The binder covered a largely helical surface of the DUF3227 domain-containing protein from Ignisphaera aggregans, where hydrophobic side chains lay among acidic and basic ones. All structures and binding effects described here were computed, not measured.

Target sequence: MSSQWLREALDVIDSKVPGFSKFILKAMEKYRDKSSGEDDACLFIDVIRKFYGNEILDIVISLLNNNYREKFIDALNYCSR

Starting antibody Fv: VH: QVQLVQSGAEVKKPGSSVKVSCKASGGSISSGLISWVRQAPGQGLEWMGWIFSKIGKTNYAQKFQGRVIITADESSNTAYMELNSLKSEDTAVYYCAKLSRISSGSSTNILVLLFTIWGQGTMVTVSS VL: DIVLTQTPLSLPVSLGDQASISCRSSQSVNPNNLNNNIHWYLQKPGQSPKLLIYKISNRASGVPDRFSGSGSGTDFTLKISRVEAEDLGVYFCSQDSPEFRVTFGAGTKLELK

Modelled complex:
């Protein structure tokens, strides 16, 4: 299943800080060649944490609207297991 | 913890430019947003803009658009604010500030980011 | 950009007094937003501003409980139940935006009579 909610969330981020979505997607592409469902969300989180740090991750969370923030925080909790 | 140390006081003539530096230690200048805020003597705080140097983006207050240039140099861990076409009303203390997570015990579900780490300020005086 | 109007601009007090500072925003605040909220800073003489209250009513770490914030819509208030000497200085309300743009009120100077 495609990660449509993640793509839409990145569009919201990019509307507030233009170019941020490209920065993130470029890093994901380097470390994984495909995306689907929750696997894409865990890759996104893992790449940000490992290579850019928790401060950048905090900025991501703060830029999301409530619906996507809830989904992203759920992924954060799920992917940390 | 992150600390911000700014360059020393400057005296400038009207029409000239000033470039104030803000060096980070205990963290990276590029790990988040750096804002510049000024305060004229006896006056309030005035936000000038921010830089997100990791992605090469800036955001300026409308009042300063066209006169301010905010940059950063990752190799020296330093941000800069340049203000052009100086006038006497530009006499102020100029602060840099870093976006930081509030440490009041919040979980990731209760996230607050504010400019809470401030440099010591740089007095810029514009006079004939 | 949002305009914040603080009153009063100067607030003379005696130690032990209650103090109340008003901040009015030109646009409504939604308390459910992570950003686009009302915050309060204290600037003591010769120092950089320090965060005091965030998201209307939450005290920053180390801030005594004699400080409280309240408000909704466009009207917000900072209260100090018993003023102490270390509370003297200039108080600013601020509002951030989703794009991390910041607006400050003009400030309220809390000073001894």
């Amino acid at each position: 299943m495609s990660s449509q909610w993640l793509r839409e969330a990145l569009d919201v981020i990019d509307s507030k800080v233009p170019g941020f979505s490209k920065f993130i997607l470029k890093a994901m592409e380097k470390y994984r060649d495909k995306s689907s469902g929750e696997d894409d969300a865990c890759l996104f989180i893992d790449v940000i944490r490992k290579f850019y740090g928790n401060e950048i991750l905090d900025i991501v969370i703060s830029l999301l609207n409530n619906n996507y923030r809830e989904k992203f925080i759920d992924a954060l909790n799920y992917c940390s297991r | 913890q992150v600390q911000l140390v700014q360059s020393g006081a400057e005296v400038k003539k009207p029409g000239s430019s000033v470039k104030v530096s803000c060096k980070a230690s205990g963290g990276s200048i590029s790990s988040g947003l750096i804002s510049w805020v000024r305060q004229a003597p006896g006056q309030g705080l005035e936000w000038m803009g921010w830089i997100f140097s990791k992605i090469g983006k800036t955001n300026y207050a409308q009042k300063f658009q066209g006169r301010v240039i905010i940059t950063a140099d990752e190799s020296s861990n330093t941000a800069y604010m340049e203000l052009n076409s100086l006038k006497s009303e530009d006499t102020a203390v100029y602060y840099c500030a870093k976006l930081s997570r509030i440490s009041s015990g919040s979980s990731t579900n209760i996230l607050v980011l504010l400019f809470t780490i401030w440099g010591q300020g740089t007095m810029v005086t514009v006079s004939s | 950009d949002i305009v914040l109007t603080q009153t009063p601009l100067s607030l003379p007090v005696s130690l032990g007094d209650q103090a109340s500072i008003s901040c009015r925003s030109s646009q409504s605040v939604n308390p459910n937003n992570l950003n686009n909220n009302i915050h309060w800073y204290l600037q003591k003489p010769g120092q950089s501003p320090k965060l005091l209250i965030y998201k209307i009513s939450n005290r920053a770490s180390g801030v005594p409980d004699r400080f409280s914030g309240s408000g909704s819509g466009t009207d917000f208030t900072l209260k100090i139940s018993r003023v102490e000497a270390e509370d003297l200085g200039v108080y600013f309300c601020s509002q951030d935006s989703p794009e991390f743009r910041v607006t400050f009120g003009a400030g309220t100077k809390l000073e001894l009579k």

Binder residues are marked HC (heavy chain) or LC (light chain), and unmarked residues belong to the target. Numbering is sequential along each chain. Each round modified the incumbent, the best design so far.

Round 1 introduced HC S31->Y/HC F52->I. The serine had hydrogen-bonded to E55, and the phenylalanine had rested against F20, I56 and I59. Here the mutations raised predicted binding, and the variant became the incumbent. HC Y31 lay against E55 and HC I52 kept only I59, while HC W50 gained V17, HC K57 gained G19, HC I55 exchanged F23 for Y52, and HC L99 loosened from I59. The smaller isoleucine may have let its loop resettle, although neither mutation was tested alone.

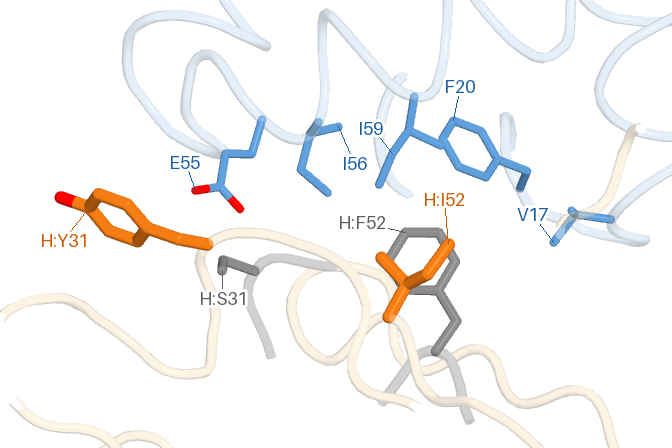
HC S31->Y/HC F52->I near V17, F20, E55, I56 and I59, with old side chains gray, new ones orange and target residues blue. The close-ups each come from a single predicted structure, whose polar contacts are dashed; the text counts only contacts that most of the models share.

In round 2, HC Y31->W/HC L113->I changed the tyrosine on E55 and a leucine against D58 and I59. When evaluated, the pair badly hurt modelled binding and was dropped. No reliable pose emerged; the larger ring or the isoleucine's branch near the backbone may have fitted poorly.

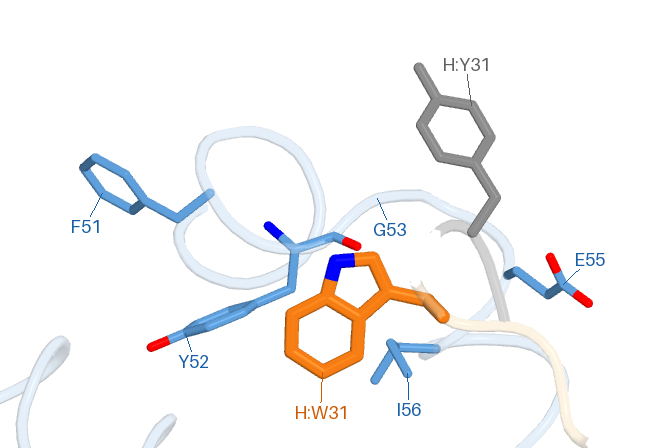
HC Y31->W near F51, Y52, E55 and I56.

Round 3 tested HC R101->T/LC N35->F. The arginine had formed a salt bridge with D58, while the asparagine had only grazed S62. The predicted effect on binding was strongly unfavorable, and the incumbent stood. The complex was uncertain, but threonine cannot supply the lost positive charge, a plausible cost.

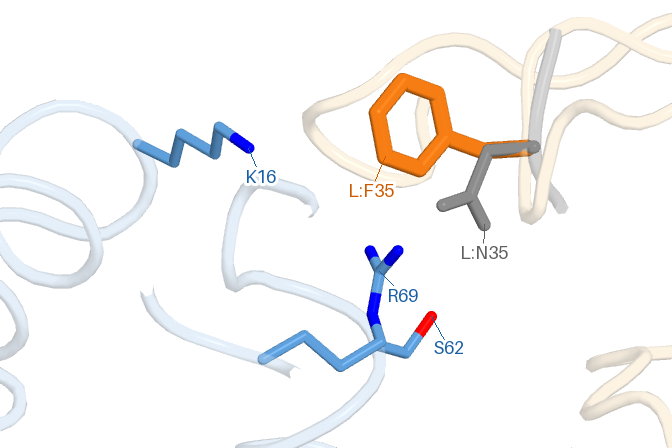
LC N35->F, overlaid on the earlier pose, near K16, S62 and R69.

Round 4 made LC L34->Q/LC F100->Y, where the leucine had contacted R69 and the phenylalanine S62 and L63. Compared with the incumbent, the pair was predicted to reduce affinity sharply and was discarded. The variant could not be placed reliably. Burying a tyrosine hydroxyl beside L63 may have contributed.

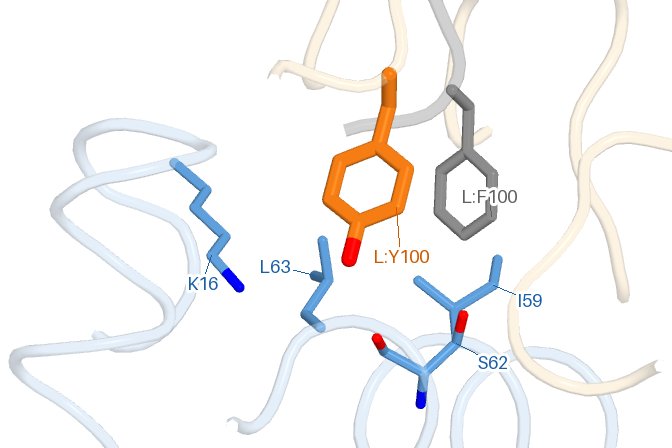
LC F100->Y, overlaid on the earlier pose, near I59, S62 and L63.

In round 5, HC G32->D/HC I55->Y replaced a glycine that brushed E55 and I59 and an isoleucine seated on F20 and Y52. Here the mutations greatly lowered computed binding and were not kept. The geometry was unresolved, leaving repulsion between aspartate and E55, or crowding by tyrosine, as possible causes.

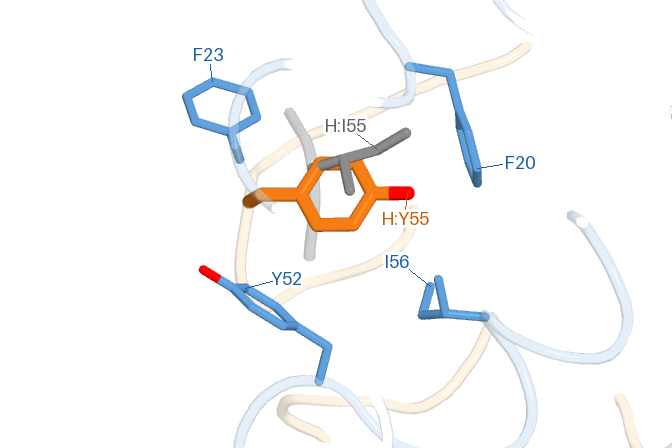
HC I55->Y near F20, F23, Y52 and I56.

Round 6 combined HC Y31->S/HC R101->N, altering the ring on E55 and the salt-bridge partner of D58. On evaluation, the pair severely hurt predicted binding, so the incumbent remained. No dependable pose was found. Because the starting design had accommodated that serine, loss of the arginine seemed the likelier cause.

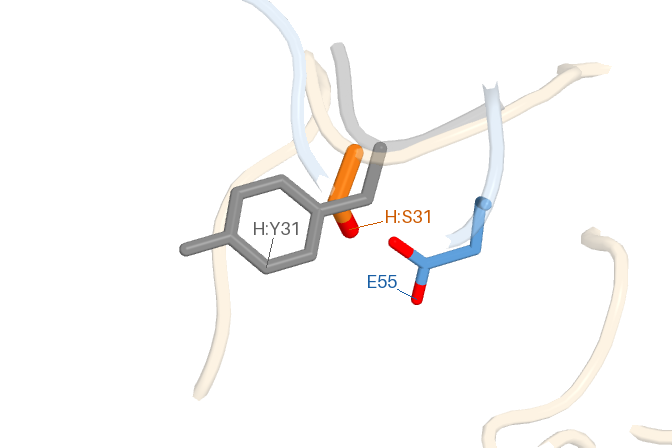
HC Y31->S beside E55.

Round 7 applied HC R101->L/HC L113->F to the arginine paired with D58 and the leucine covering D58 and I59. The modelled effect was highly unfavorable, and both mutations were dropped. New contacts could not be assigned, but D58 had presumably lost its countercharge while gaining a bulkier nonpolar neighbor.

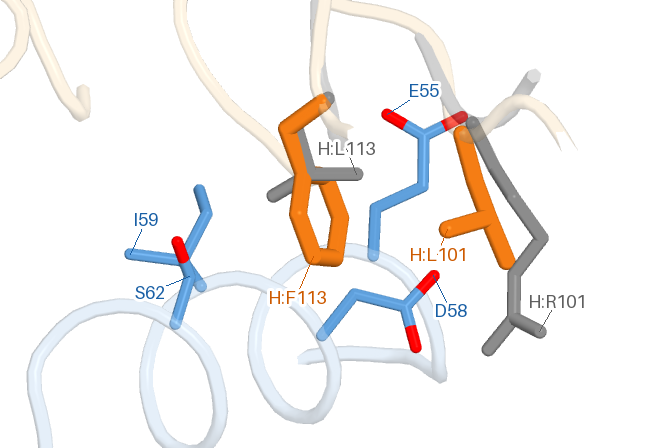
HC R101->L/HC L113->F, overlaid on the earlier pose, near E55, D58, I59 and S62.

Round 8 introduced LC L34->E/LC P98->A at residues touching R69 and K16, respectively. Relative to the incumbent, the pair was predicted to roughly preserve affinity, and it was not adopted. Both contacts persisted, and the glutamate added a salt bridge to R69. The cost of desolvating the charges, or of losing proline's rigidity, may have offset that attraction.

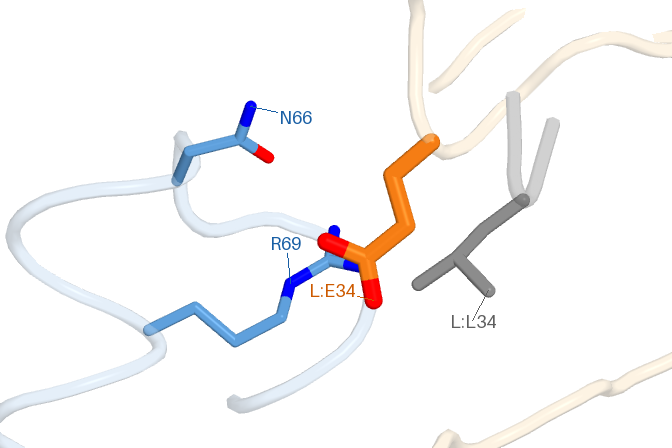
LC L34->E near N66 and R69.

Round 9 tested HC K57->Y/HC R101->N. The lysine had lain along V17 and G19 and hydrogen-bonded to the P18 backbone, while the arginine had paired with D58. Here the mutations lowered predicted binding steeply and were set aside. No trustworthy structure resulted; losing either charged side chain could have been responsible.

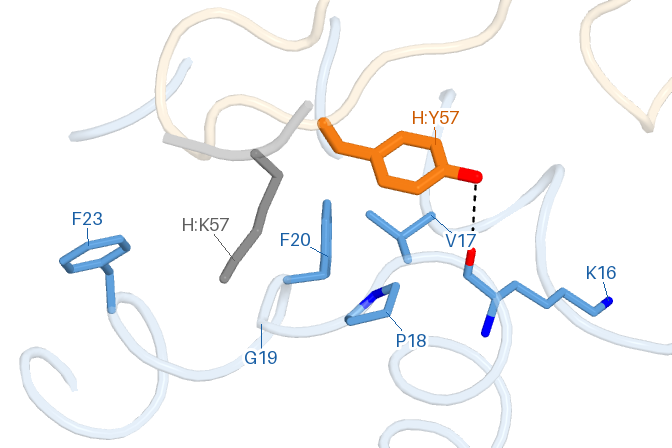
HC K57->Y near V17, P18, G19 and F20.

Round 10 made HC K54->L/HC L99->N. The lysine had contacted Y52 and I56 and hydrogen-bonded to the F51 backbone, and the leucine had skimmed E55 and I59. Evaluation showed that the pair greatly hurt computed binding, and the incumbent held. The pose was uncertain, but leucine's side chain cannot donate that hydrogen bond, and asparagine may have disturbed loop packing.

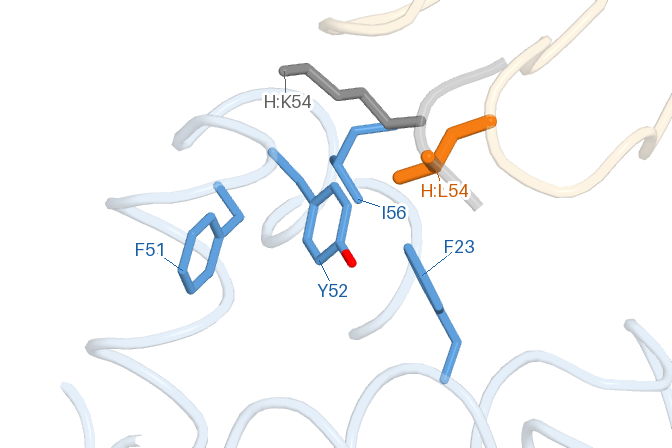
HC K54->L near F23, F51, Y52 and I56.

In round 11, HC L33->I/HC L99->V changed leucines in marginal contact with I59 and, for the latter, E55. The prediction for binding was strongly unfavorable, and neither mutation was retained. No reliable complex formed in the model, and such faint original contacts did not explain the loss.

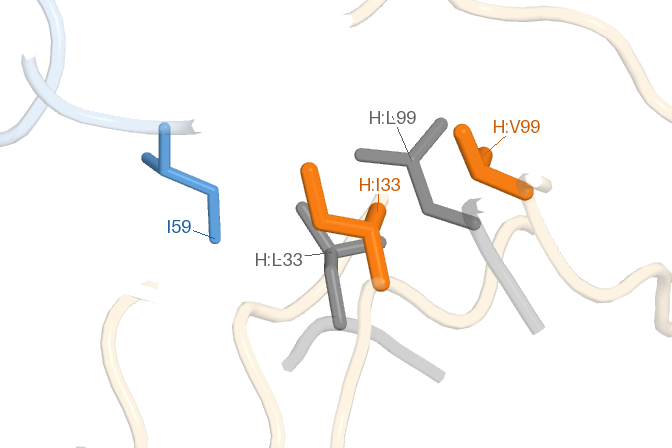
HC L33->I/HC L99->V beside I59.

Round 12 introduced HC Y31->R/LC F100->D, replacing the rings that met E55 and, in the light chain, S62 and L63. Against the incumbent, the pair was predicted to reduce affinity severely and was discarded. Its placement was unresolved. Arginine might have complemented E55, but a carboxylate beside hydrophobic L63 was probably costly.

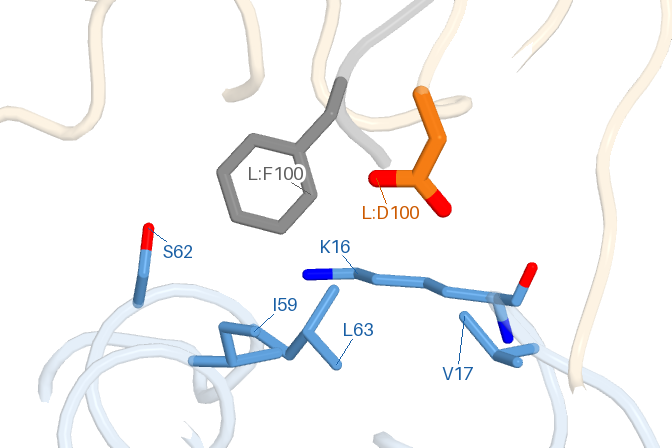
LC F100->D, overlaid on the earlier pose, near V17, I59, S62 and L63.

Round 13 tested HC I52->T/LC F100->L, where the isoleucine had touched I59 and the phenylalanine S62 and L63. Here the mutations sharply lowered modelled binding, leaving the incumbent in place. No credible pose emerged. Both substitutions reduced nonpolar bulk, which may have left I59 and L63 poorly covered.

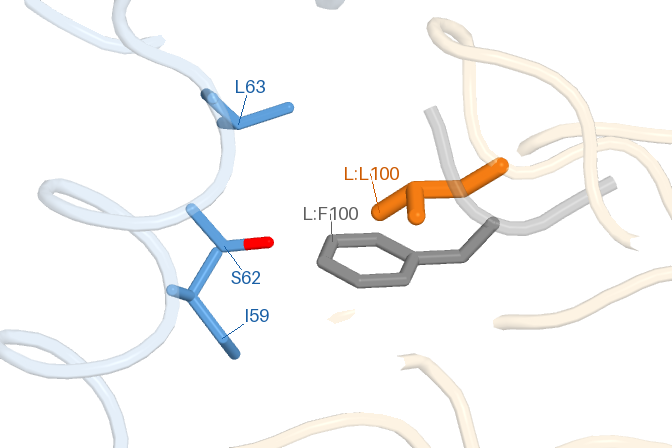
LC F100->L, overlaid on the earlier pose, near I59, S62 and L63.

In round 14, HC K57->R/HC R101->M altered the lysine on the V17 to G19 loop and the arginine on D58. When assessed, the pair badly hurt predicted binding and was dropped. Contacts were indeterminate, but the first mutation conserved charge whereas the second removed it, again suggesting a need for the D58 salt bridge.

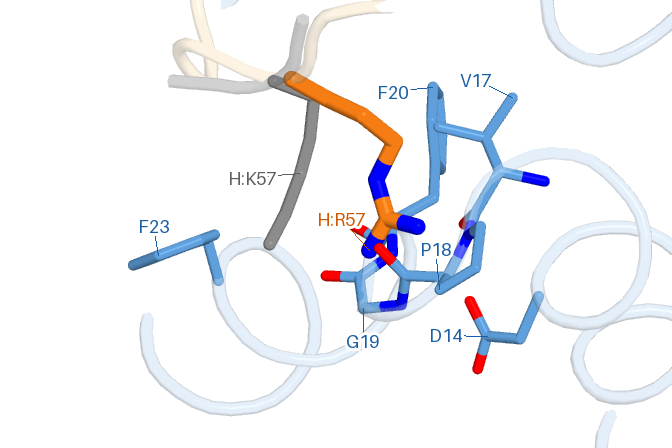
HC K57->R, overlaid on the earlier pose, near D14, V17, P18 and G19.

Round 15 made HC Y31->S/HC F115->Y. The tyrosine had rested on E55, and the phenylalanine had made no consistent target contact. The predicted effect on binding was favorable, and the variant became the incumbent. HC S31 regained its hydrogen bond to E55, while HC K54 released I56 and hydrogen-bonded to the Y52 backbone. HC Y115 also lacked a persistent target contact. The restored bond or an indirect effect on loop shape may have helped, but the mutations were not separated.

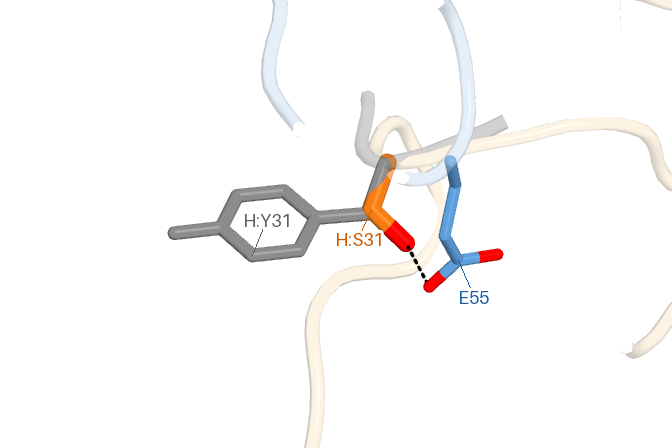
HC Y31->S beside E55.

The round 15 design was the best overall and was predicted to bind far better than the starting Fv. With HC S31 restored, it differed from the start only by HC F52->I/HC F115->Y.

Final design: VH: QVQLVQSGAEVKKPGSSVKVSCKASGGSISSGLISWVRQAPGQGLEWMGWIISKIGKTNYAQKFQGRVIITADESSNTAYMELNSLKSEDTAVYYCAKLSRISSGSSTNILVLLYTIWGQGTMVTVSS VL: DIVLTQTPLSLPVSLGDQASISCRSSQSVNPNNLNNNIHWYLQKPGQSPKLLIYKISNRASGVPDRFSGSGSGTDFTLKISRVEAEDLGVYFCSQDSPEFRVTFGAGTKLELK

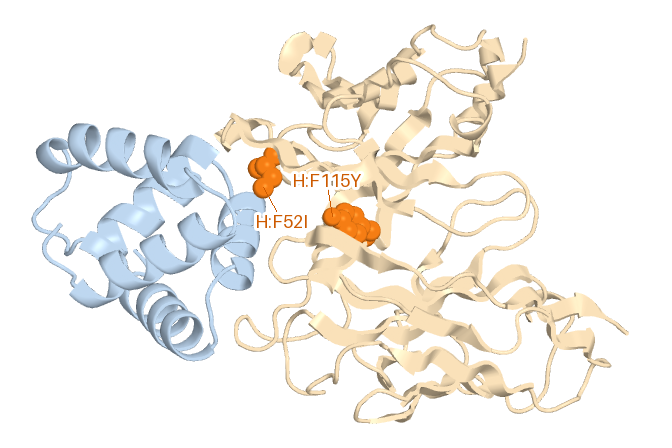
The final complex, with the target pale blue, the binder pale orange and the side chains from HC F52->I/HC F115->Y as orange spheres.

Taken together, the predictions favored positive charges facing the target's acidic residues: HC R101 on D58, and HC K98 on E55 alongside the small hydrogen-bonding HC S31. They favored nonpolar cover over I59, I61 and L63 from HC I52, HC L111, HC L113 and LC F100, extended by HC W50 on V17 and HC I55 on F20 and Y52. HC K54, HC K57 and LC N35 supplied hydrogen bonds to the target backbone. Light-chain contacts with K16 and R69 tolerated one pair of changes, though an added salt bridge brought no net predicted gain.

The predictions most consistently disfavored variants that neutralized HC R101 or replaced LC F100 with a smaller or more polar residue. Even conservative changes to leucines near I59 accompanied large predicted losses. Because all mutations came in pairs, these preferences at individual positions remained inferences.